Side-chain swaps in a nanobody against a DUF4440 protein

The target is a DUF4440 domain-containing protein from Gammaproteobacteria: MVSHTSKLCLQEAVNAASLQWQDAFNDGDARACAALYEEDAIMHAIPFGIYCGRETIQSFWQQLIKDGFSDITYLNTNIKVINEQQAVLTANWIMNKASGVIHKEMWVKQDDGSVKLSEDHFEAV

The starting nanobody, numbered sequentially rather than by an antibody scheme: QVQLQESGGGLVQAGGSLRLSCAASGSLSSNDIVGWYRQAPGKQREFVAISDELRNVYAGSVKGRFTISRDNAKNTVYLQMNSLEPEDTAVYYCNVQKGLKLYWGQGTQVTVSA

Predicted structure:
């Protein structure tokens, strides 16, 4: 059982990291977006495909930014702590010309205390 | 399961107006994200308008001519289409995001003649 204090700390870290990702995307900084993923992270991007590894994920975000996607905001965000190292985020999102759902963002605590994504599963409408 | 039914489509001359309605079988709440999409023959479905409680977002080709709105008391989403052009001809689909679930209507045909 994860302690109440540990849950709150992990939830706060995940919320901060999620906002950092949103800020990076909205700044057009695909490298900063990718830095929030683990080296071997897997991204299921419906309907686009499956992207494995930080470098491939960076390329996906770079192409999306090049195609003019911007101004993402997460809505109705829910962060569920699974254990002392892992939390799952779900949300809706809206951009300048798309919207969709976050089915699962698996955020994992790193040795340095930061959190990074091991899995990102989202669907564009 | 929420069911969505669009209405208000039809044939209209260029420069005319139509108002599309989308009736939801269940409650719409302020947390729901609503939208309109369209698909012309042989083309991919494209974004038209999206609304949440904070903002409305429009495709560039319709900005200033189309207005999305909703009436949560009537569980209905609207698309007011003014200054219609032949290139607006398409099947128009209503979409509702309720939590992580995506709901689509059956579509309503809009045909704009020159």
């Amino acid at each position: 059982m994860v302690s109440h204090t540990s849950k709150l700390c992990l939830q706060e870290a995940v919320n901060a990291a999620s906002l950092q990702w949103q800020d990076a995307f909205n700044d057009g900084d695909a490298r900063a977006c990718a830095a929030l993923y683990e080296e071997d992270a897997i991204m299921h991007a419906i309907p686009f495909g499956i992207y494995c590894g930080r470098e491939t994920i960076q390329s996906f975000w770079q192409q999306l930014i090049k195609d003019g996607f911007s101004d993402i905001t997460y809505l109705n965000t829910n962060i569920k702590v699974i254990n002392e190292q892992q939390a799952v985020l779900t949300a809706n999102w809206i951009m300048n010309k798309a919207s969709g759902v976050i089915h699962k963002e698996m955020w994992v605590k790193q040795d340095d205390g930061s959190v990074k994504l091991s899995e990102d599963h989202f669907e564009a409408v | 399961q929420v069911q969505l039914q669009e209405s208000g489509g039809g044939l209209v001359q260029a420069g005319g107006s139509l108002r599309l309605s989308c009736a939801a079988s269940g409650s719409l709440s302020s947390n729901d994200i609503v939208g309109w999409y369209r698909q012309a023959p042989g083309k991919q479905r494209e974004f038209v308008a999206i609304s949440d409680e904070l903002r409305n977002v429009y495709a560039g080709s319709v900005k200033g001519r189309f207005t999305i709105s909703r009436d949560n008391a009537k569980n209905t989403v609207y698309l007011q289409m003014n200054s219609l052009e032949p290139e607006d001809t398409a099947v128009y689909y209503c979409n509702v995001q309720k939590g992580l679930k995506l709901y689509w209507g059956q579509g309503t045909q809009v045909t704009v003649s020159a």

Every structure and effect here comes from comparing computed models, and nothing is measured.

Binder Leu100, in CDR3, rests against target Thr90. Would L100W disrupt binding? Prediction: Yes, severely. The variant cannot be placed reliably on the target. Tryptophan's broad, rigid ring may need more room than this spot offers. The starting design remains the current lead.

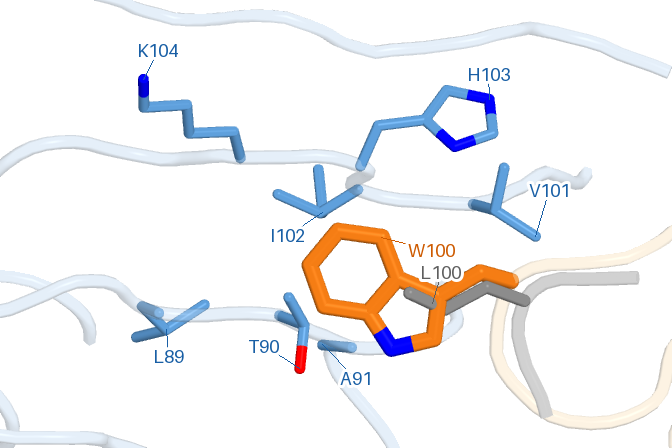
L100W overlaid on the earlier pose near target Thr90 and Val101, with the old side chain gray, the new one orange and target residues blue. These views use one predicted model apiece and draw its polar contacts as dashes; a bond that most other predictions lack is treated as absent in the text.

Binder Leu102, also in CDR3, lies against target Glu123 and Val125. Is L102W a neutral change as far as binding goes? Prediction: No, it is highly detrimental. Again no dependable binding arrangement emerges. Leucine probably fits this strand surface in a way the larger ring cannot, and it stays.

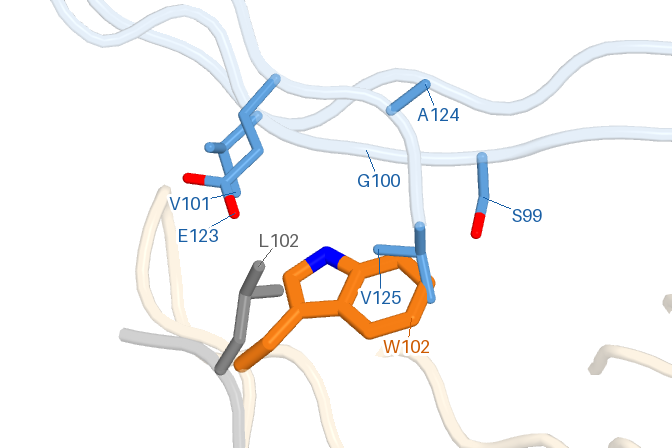
L102W overlaid on the earlier pose near target Glu123 and Val125.

Binder Leu54, in CDR2, only grazes target Leu75. What does L54Y do to the strength of the complex? Prediction: It strengthens it. Tyrosine settles against Leu75, and binder Val57 gains contact with target Ile94. The longer aromatic side chain plausibly covers hydrophobic surface that leucine could hardly reach. This variant becomes the current lead.

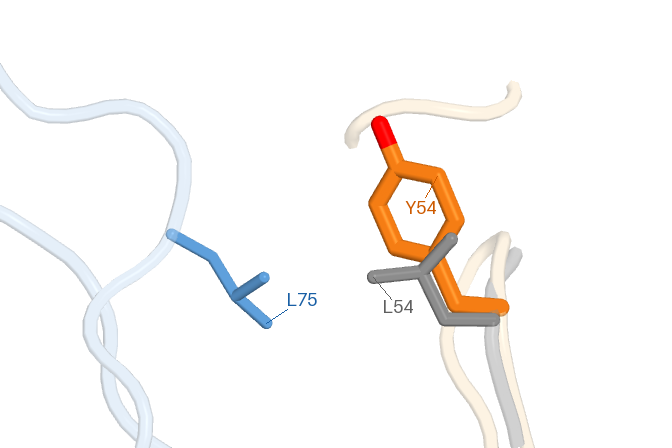
L54Y beside target Leu75.

Binder Gln97, in CDR3, hydrogen-bonds to target Asn92 and Ser99 and sits against target Gly100. What is the expected affinity change for the Q97L variant? Prediction: A large decrease. The model finds no trustworthy pose. Leucine cannot make those hydrogen bonds, and its forked tip may fit too poorly to compensate. The swap is dropped.

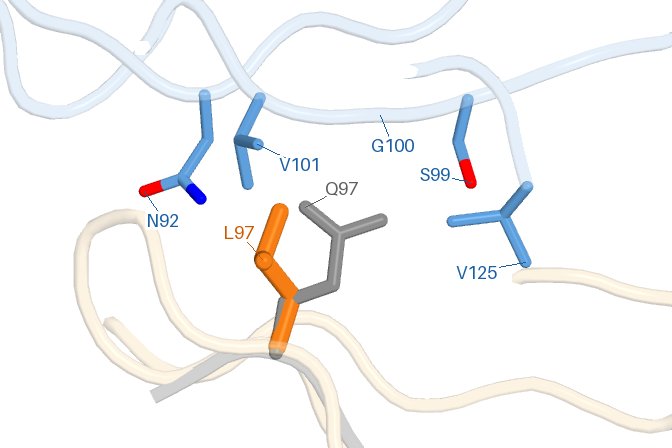
Q97L overlaid on the earlier pose near target Asn92, Ser99 and Gly100.

Binder Gly99, in CDR3, makes a backbone hydrogen bond to target Asn92. Should G99F be avoided? Prediction: Yes, binding drops sharply. The bond survives, so the contacts do not explain the loss. The loop may rely on glycine's small size or its freedom to adopt unusual backbone angles. Glycine stays.

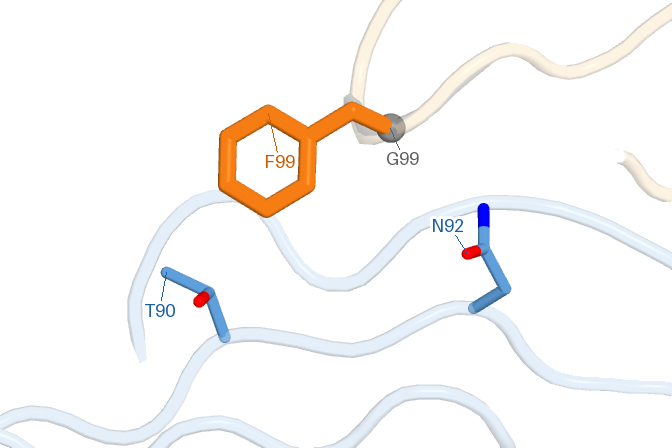
G99F near target Thr90 and Asn92.

Binder Asn95, at the base of CDR3, just brushes target Val125. What is the binding outcome of N95V? Prediction: A large reduction. The variant's position on the target becomes uncertain. So faint a contact hardly accounts for this, and asparagine may instead help support the loop's shape. The current lead is unchanged.

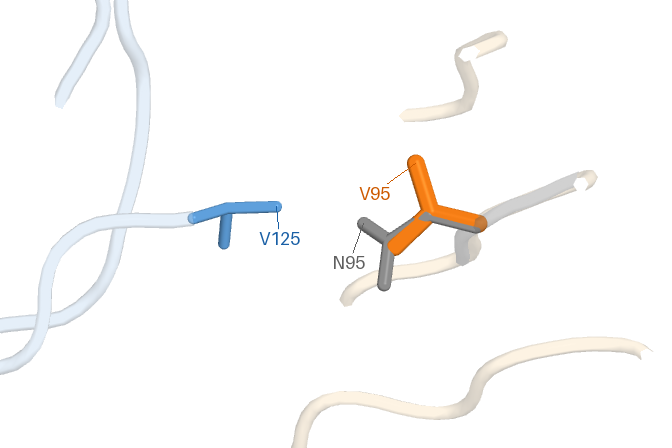
N95V overlaid on the earlier pose near target Val125.

Binder Val57, in CDR2, contacts target Ile94 and Asn96. Would V57L disrupt binding? Prediction: Yes, badly. Leucine loses Asn96 and only skims Ile94. Binder Ile50 also loses target Ala98, although binder Leu102 picks up target Val101. The longer side chain seems to unsettle CDR2's fit against the target loop, so valine is kept.

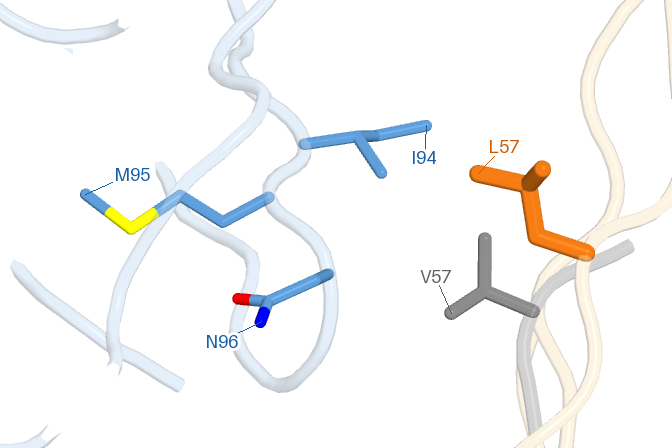
V57L near target Ile94, Met95 and Asn96.

Binder Ile50, in CDR2, nestles against target Ile94, Ala98 and Ser99. Is I50H neutral for binding? Prediction: No, it is very harmful. No convincing complex is modelled. A flat, polar ring is probably a poor substitute for branched hydrocarbon on this largely nonpolar patch. Isoleucine stays.

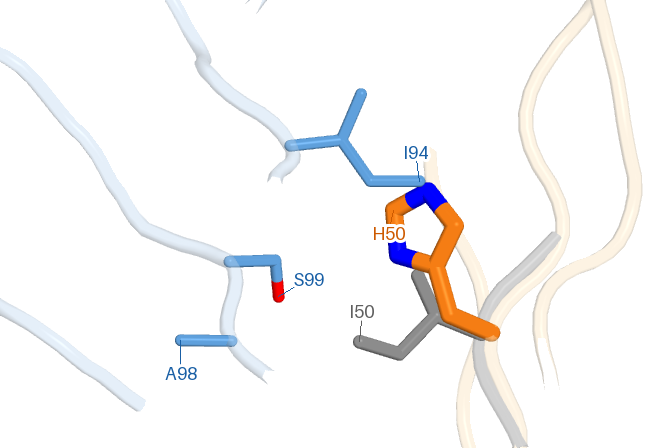
I50H overlaid on the earlier pose near target Ile94, Ala98 and Ser99.

Binder Gln97 still bonds to target Asn92 and Ser99, next to target Gly100. What does Q97R do to the strength of the complex? Prediction: It weakens it greatly. The variant has no reliable pose. Arginine can donate hydrogen bonds, but its length and charge are probably hard to accommodate here. It is not carried forward.

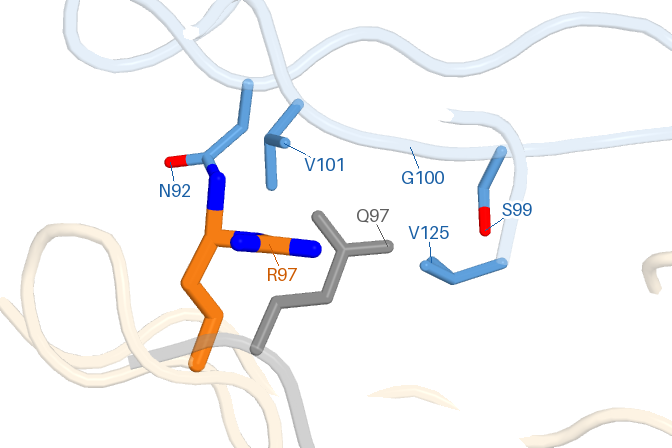
Q97R near target Asn92, Ser99 and Gly100.

Binder Asn31, in CDR1, leans on target Asn76 and also makes a backbone hydrogen bond to it. What affinity change is expected for N31Q? Prediction: A decrease. The bond remains, but the close packing goes, as does binder Val57's contact with target Ile94. One extra methylene apparently spoils the fit despite the same amide chemistry. Asparagine is retained.

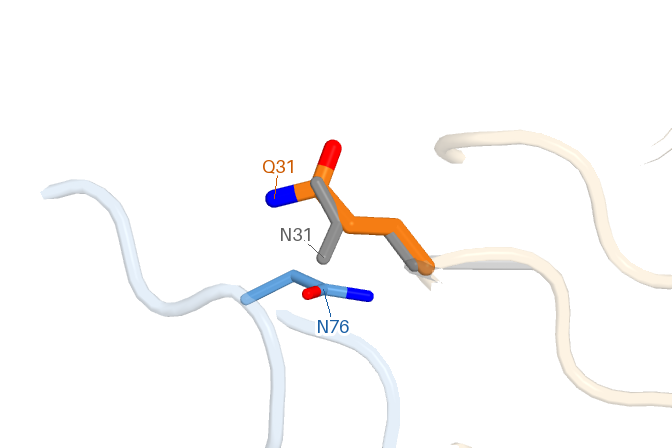
N31Q beside target Asn76.

Binder Asn56, in CDR2, has no lasting contact with the target. Should N56S be avoided? Prediction: No, it boosts binding. Serine makes no steady contact either, but binder Ile33 and Asp52 now meet target Ile94, while binder Val57 lets go of it. The benefit looks indirect, perhaps a change in how CDR2 sits. The variant, carrying L54Y and N56S, becomes the current lead.

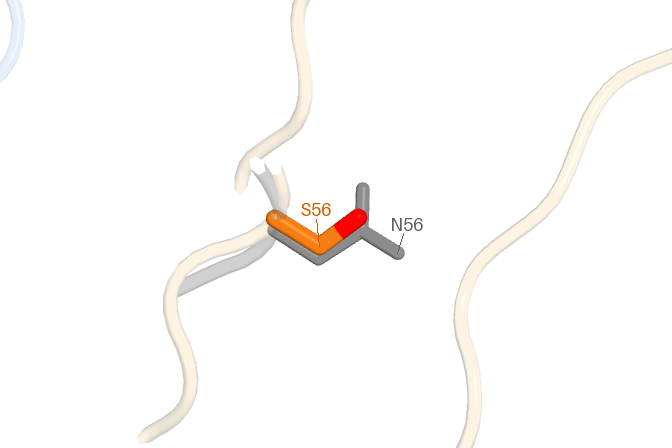
N56S, with no target residue close enough to be drawn.

Binder Gly99 holds target Asn92 through a backbone hydrogen bond. What is the binding outcome of G99W? Prediction: A reduction. As with phenylalanine, the bond persists and the ring adds no steady packing. Both results suggest that aromatic bulk burdens this loop without repaying the cost. Glycine is kept.

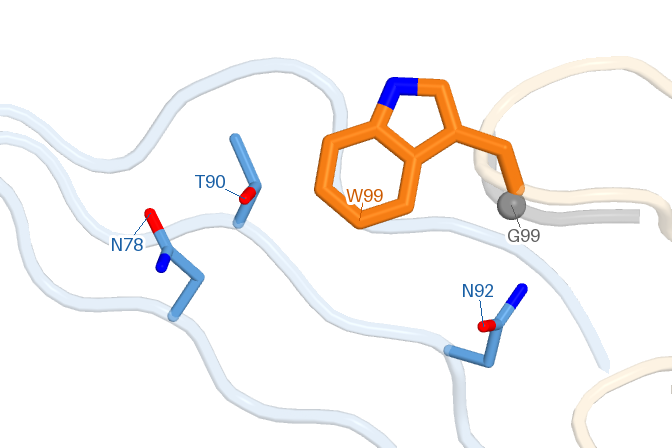
G99W near target Asn78, Thr90 and Asn92.

In the current lead, binder Arg55 of CDR2 makes only glancing contact with target Thr73. Would R55G disrupt binding? Prediction: Yes, binding is weakened. Glycine has no stable contact with the target. That small loss is an incomplete explanation, but removing the side chain sacrifices its polar reach and may also loosen the loop. Arginine stays.

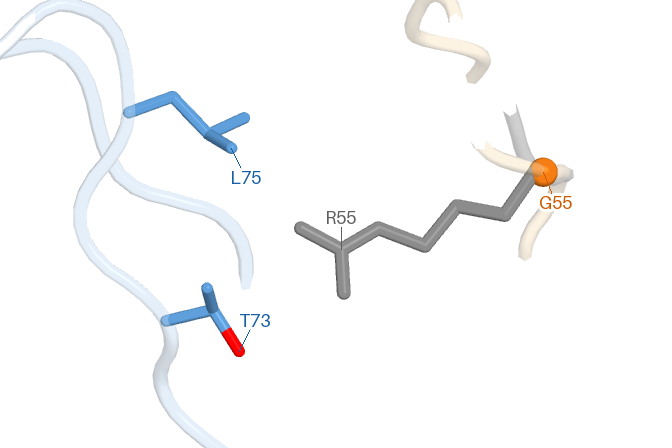
R55G near target Thr73 and Leu75.

Binder Ile33, in CDR1, touches target Asn92 and Ile94. Is I33V a neutral change? Prediction: No, it is detrimental to binding. Valine keeps Ile94 but loses Asn92. Being one carbon shorter, it probably fills less of the space over this target strand. The current lead stands.

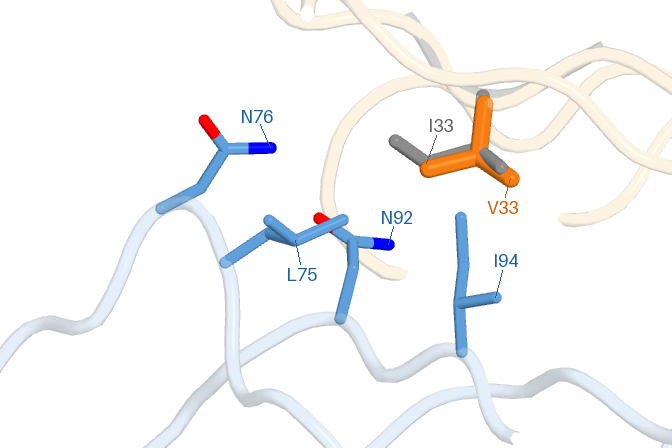
I33V near target Leu75, Asn92 and Ile94.

Binder Gln97 continues to hydrogen-bond with target Asn92 and Ser99 and to contact target Gly100. What does Q97I do to the strength of the complex? Prediction: It strengthens it. Isoleucine gives up the hydrogen bonds and fits against Ser99 and Gly100. Binder Tyr37 loses its bond to Ser99 too. Binder Ile33 moves from target Asn92 and Ile94 to target Leu75, binder Tyr54 regains a Leu75 contact that had lapsed, and binder Leu100 reaches target Val101.

Glutamine's bonds are therefore dispensable in the model, yet leucine's result shows that being hydrophobic is not enough. Isoleucine branches next to the backbone, which may suit both the local strand shape and the available space. Leucine was tried before N56S, however, so the comparison is imperfect. Q97I joins the current lead.

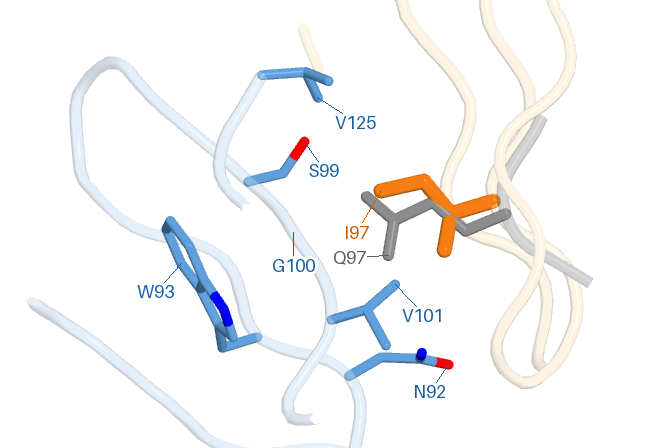
Q97I near target Asn92, Ser99 and Gly100.

Binder Arg55 now hydrogen-bonds to the backbone of target Asp71 and Ile94. What is the expected affinity change for R55L? Prediction: A decrease. Leucine cannot form those bonds and scarcely reaches Ile94. Binder Tyr54 loses target Leu75, although binder Ile33 recovers target Asn92 and Ile94. Together with the glycine result, this suggests that the position benefits from a long, polar side chain. The swap is discarded.

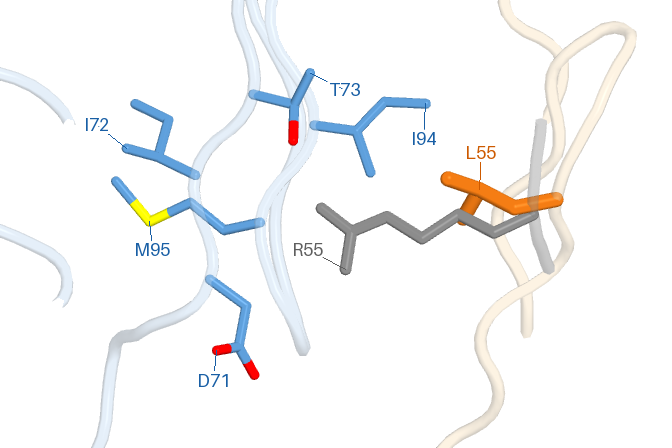
R55L near target Asp71, Thr73 and Ile94.

The best design overall carries L54Y, N56S and Q97I. It is predicted to bind far better than the start, and its interface is modelled with confidence: QVQLQESGGGLVQAGGSLRLSCAASGSLSSNDIVGWYRQAPGKQREFVAISDEYRSVYAGSVKGRFTISRDNAKNTVYLQMNSLEPEDTAVYYCNVIKGLKLYWGQGTQVTVSA

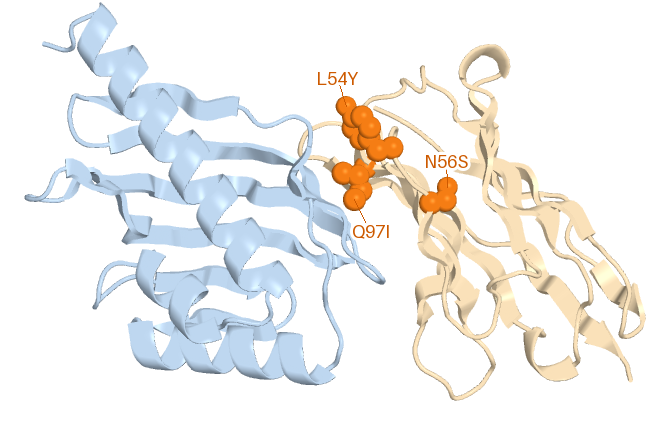
The whole final complex, with the target pale blue, the binder pale orange and the side chains that differ from the start as orange spheres.

The predictions favor a binder that covers the target's strands and adjoining loops with closely fitted, mostly hydrophobic side chains. Target Leu75 is best served by binder Tyr54 and Ile33, and the target stretch from Ile94 to Ser99 by binder Ile50 and compact Val57. Binder Ile97 suits target Ser99 and Gly100, while binder Leu100 and Leu102 cover target Thr90, Val101, Glu123 and Val125. Framework residues Tyr37, Phe47 and Trp104 of the binder add packing, though no swap tests them.

The favored polar anchors are binder Asn31 at target Asn76, the backbone of binder Gly99 at target Asn92, and binder Arg55 reaching the backbone of target Asp71 and Ile94. Binder Ser56 and Asn95 seem to help indirectly. The models disfavor aromatic rings at binder positions 99, 100 and 102, histidine at 50, leucine or arginine at 97, valine at 95, lengthening at 31 or 57, and shortening at 33 or 55.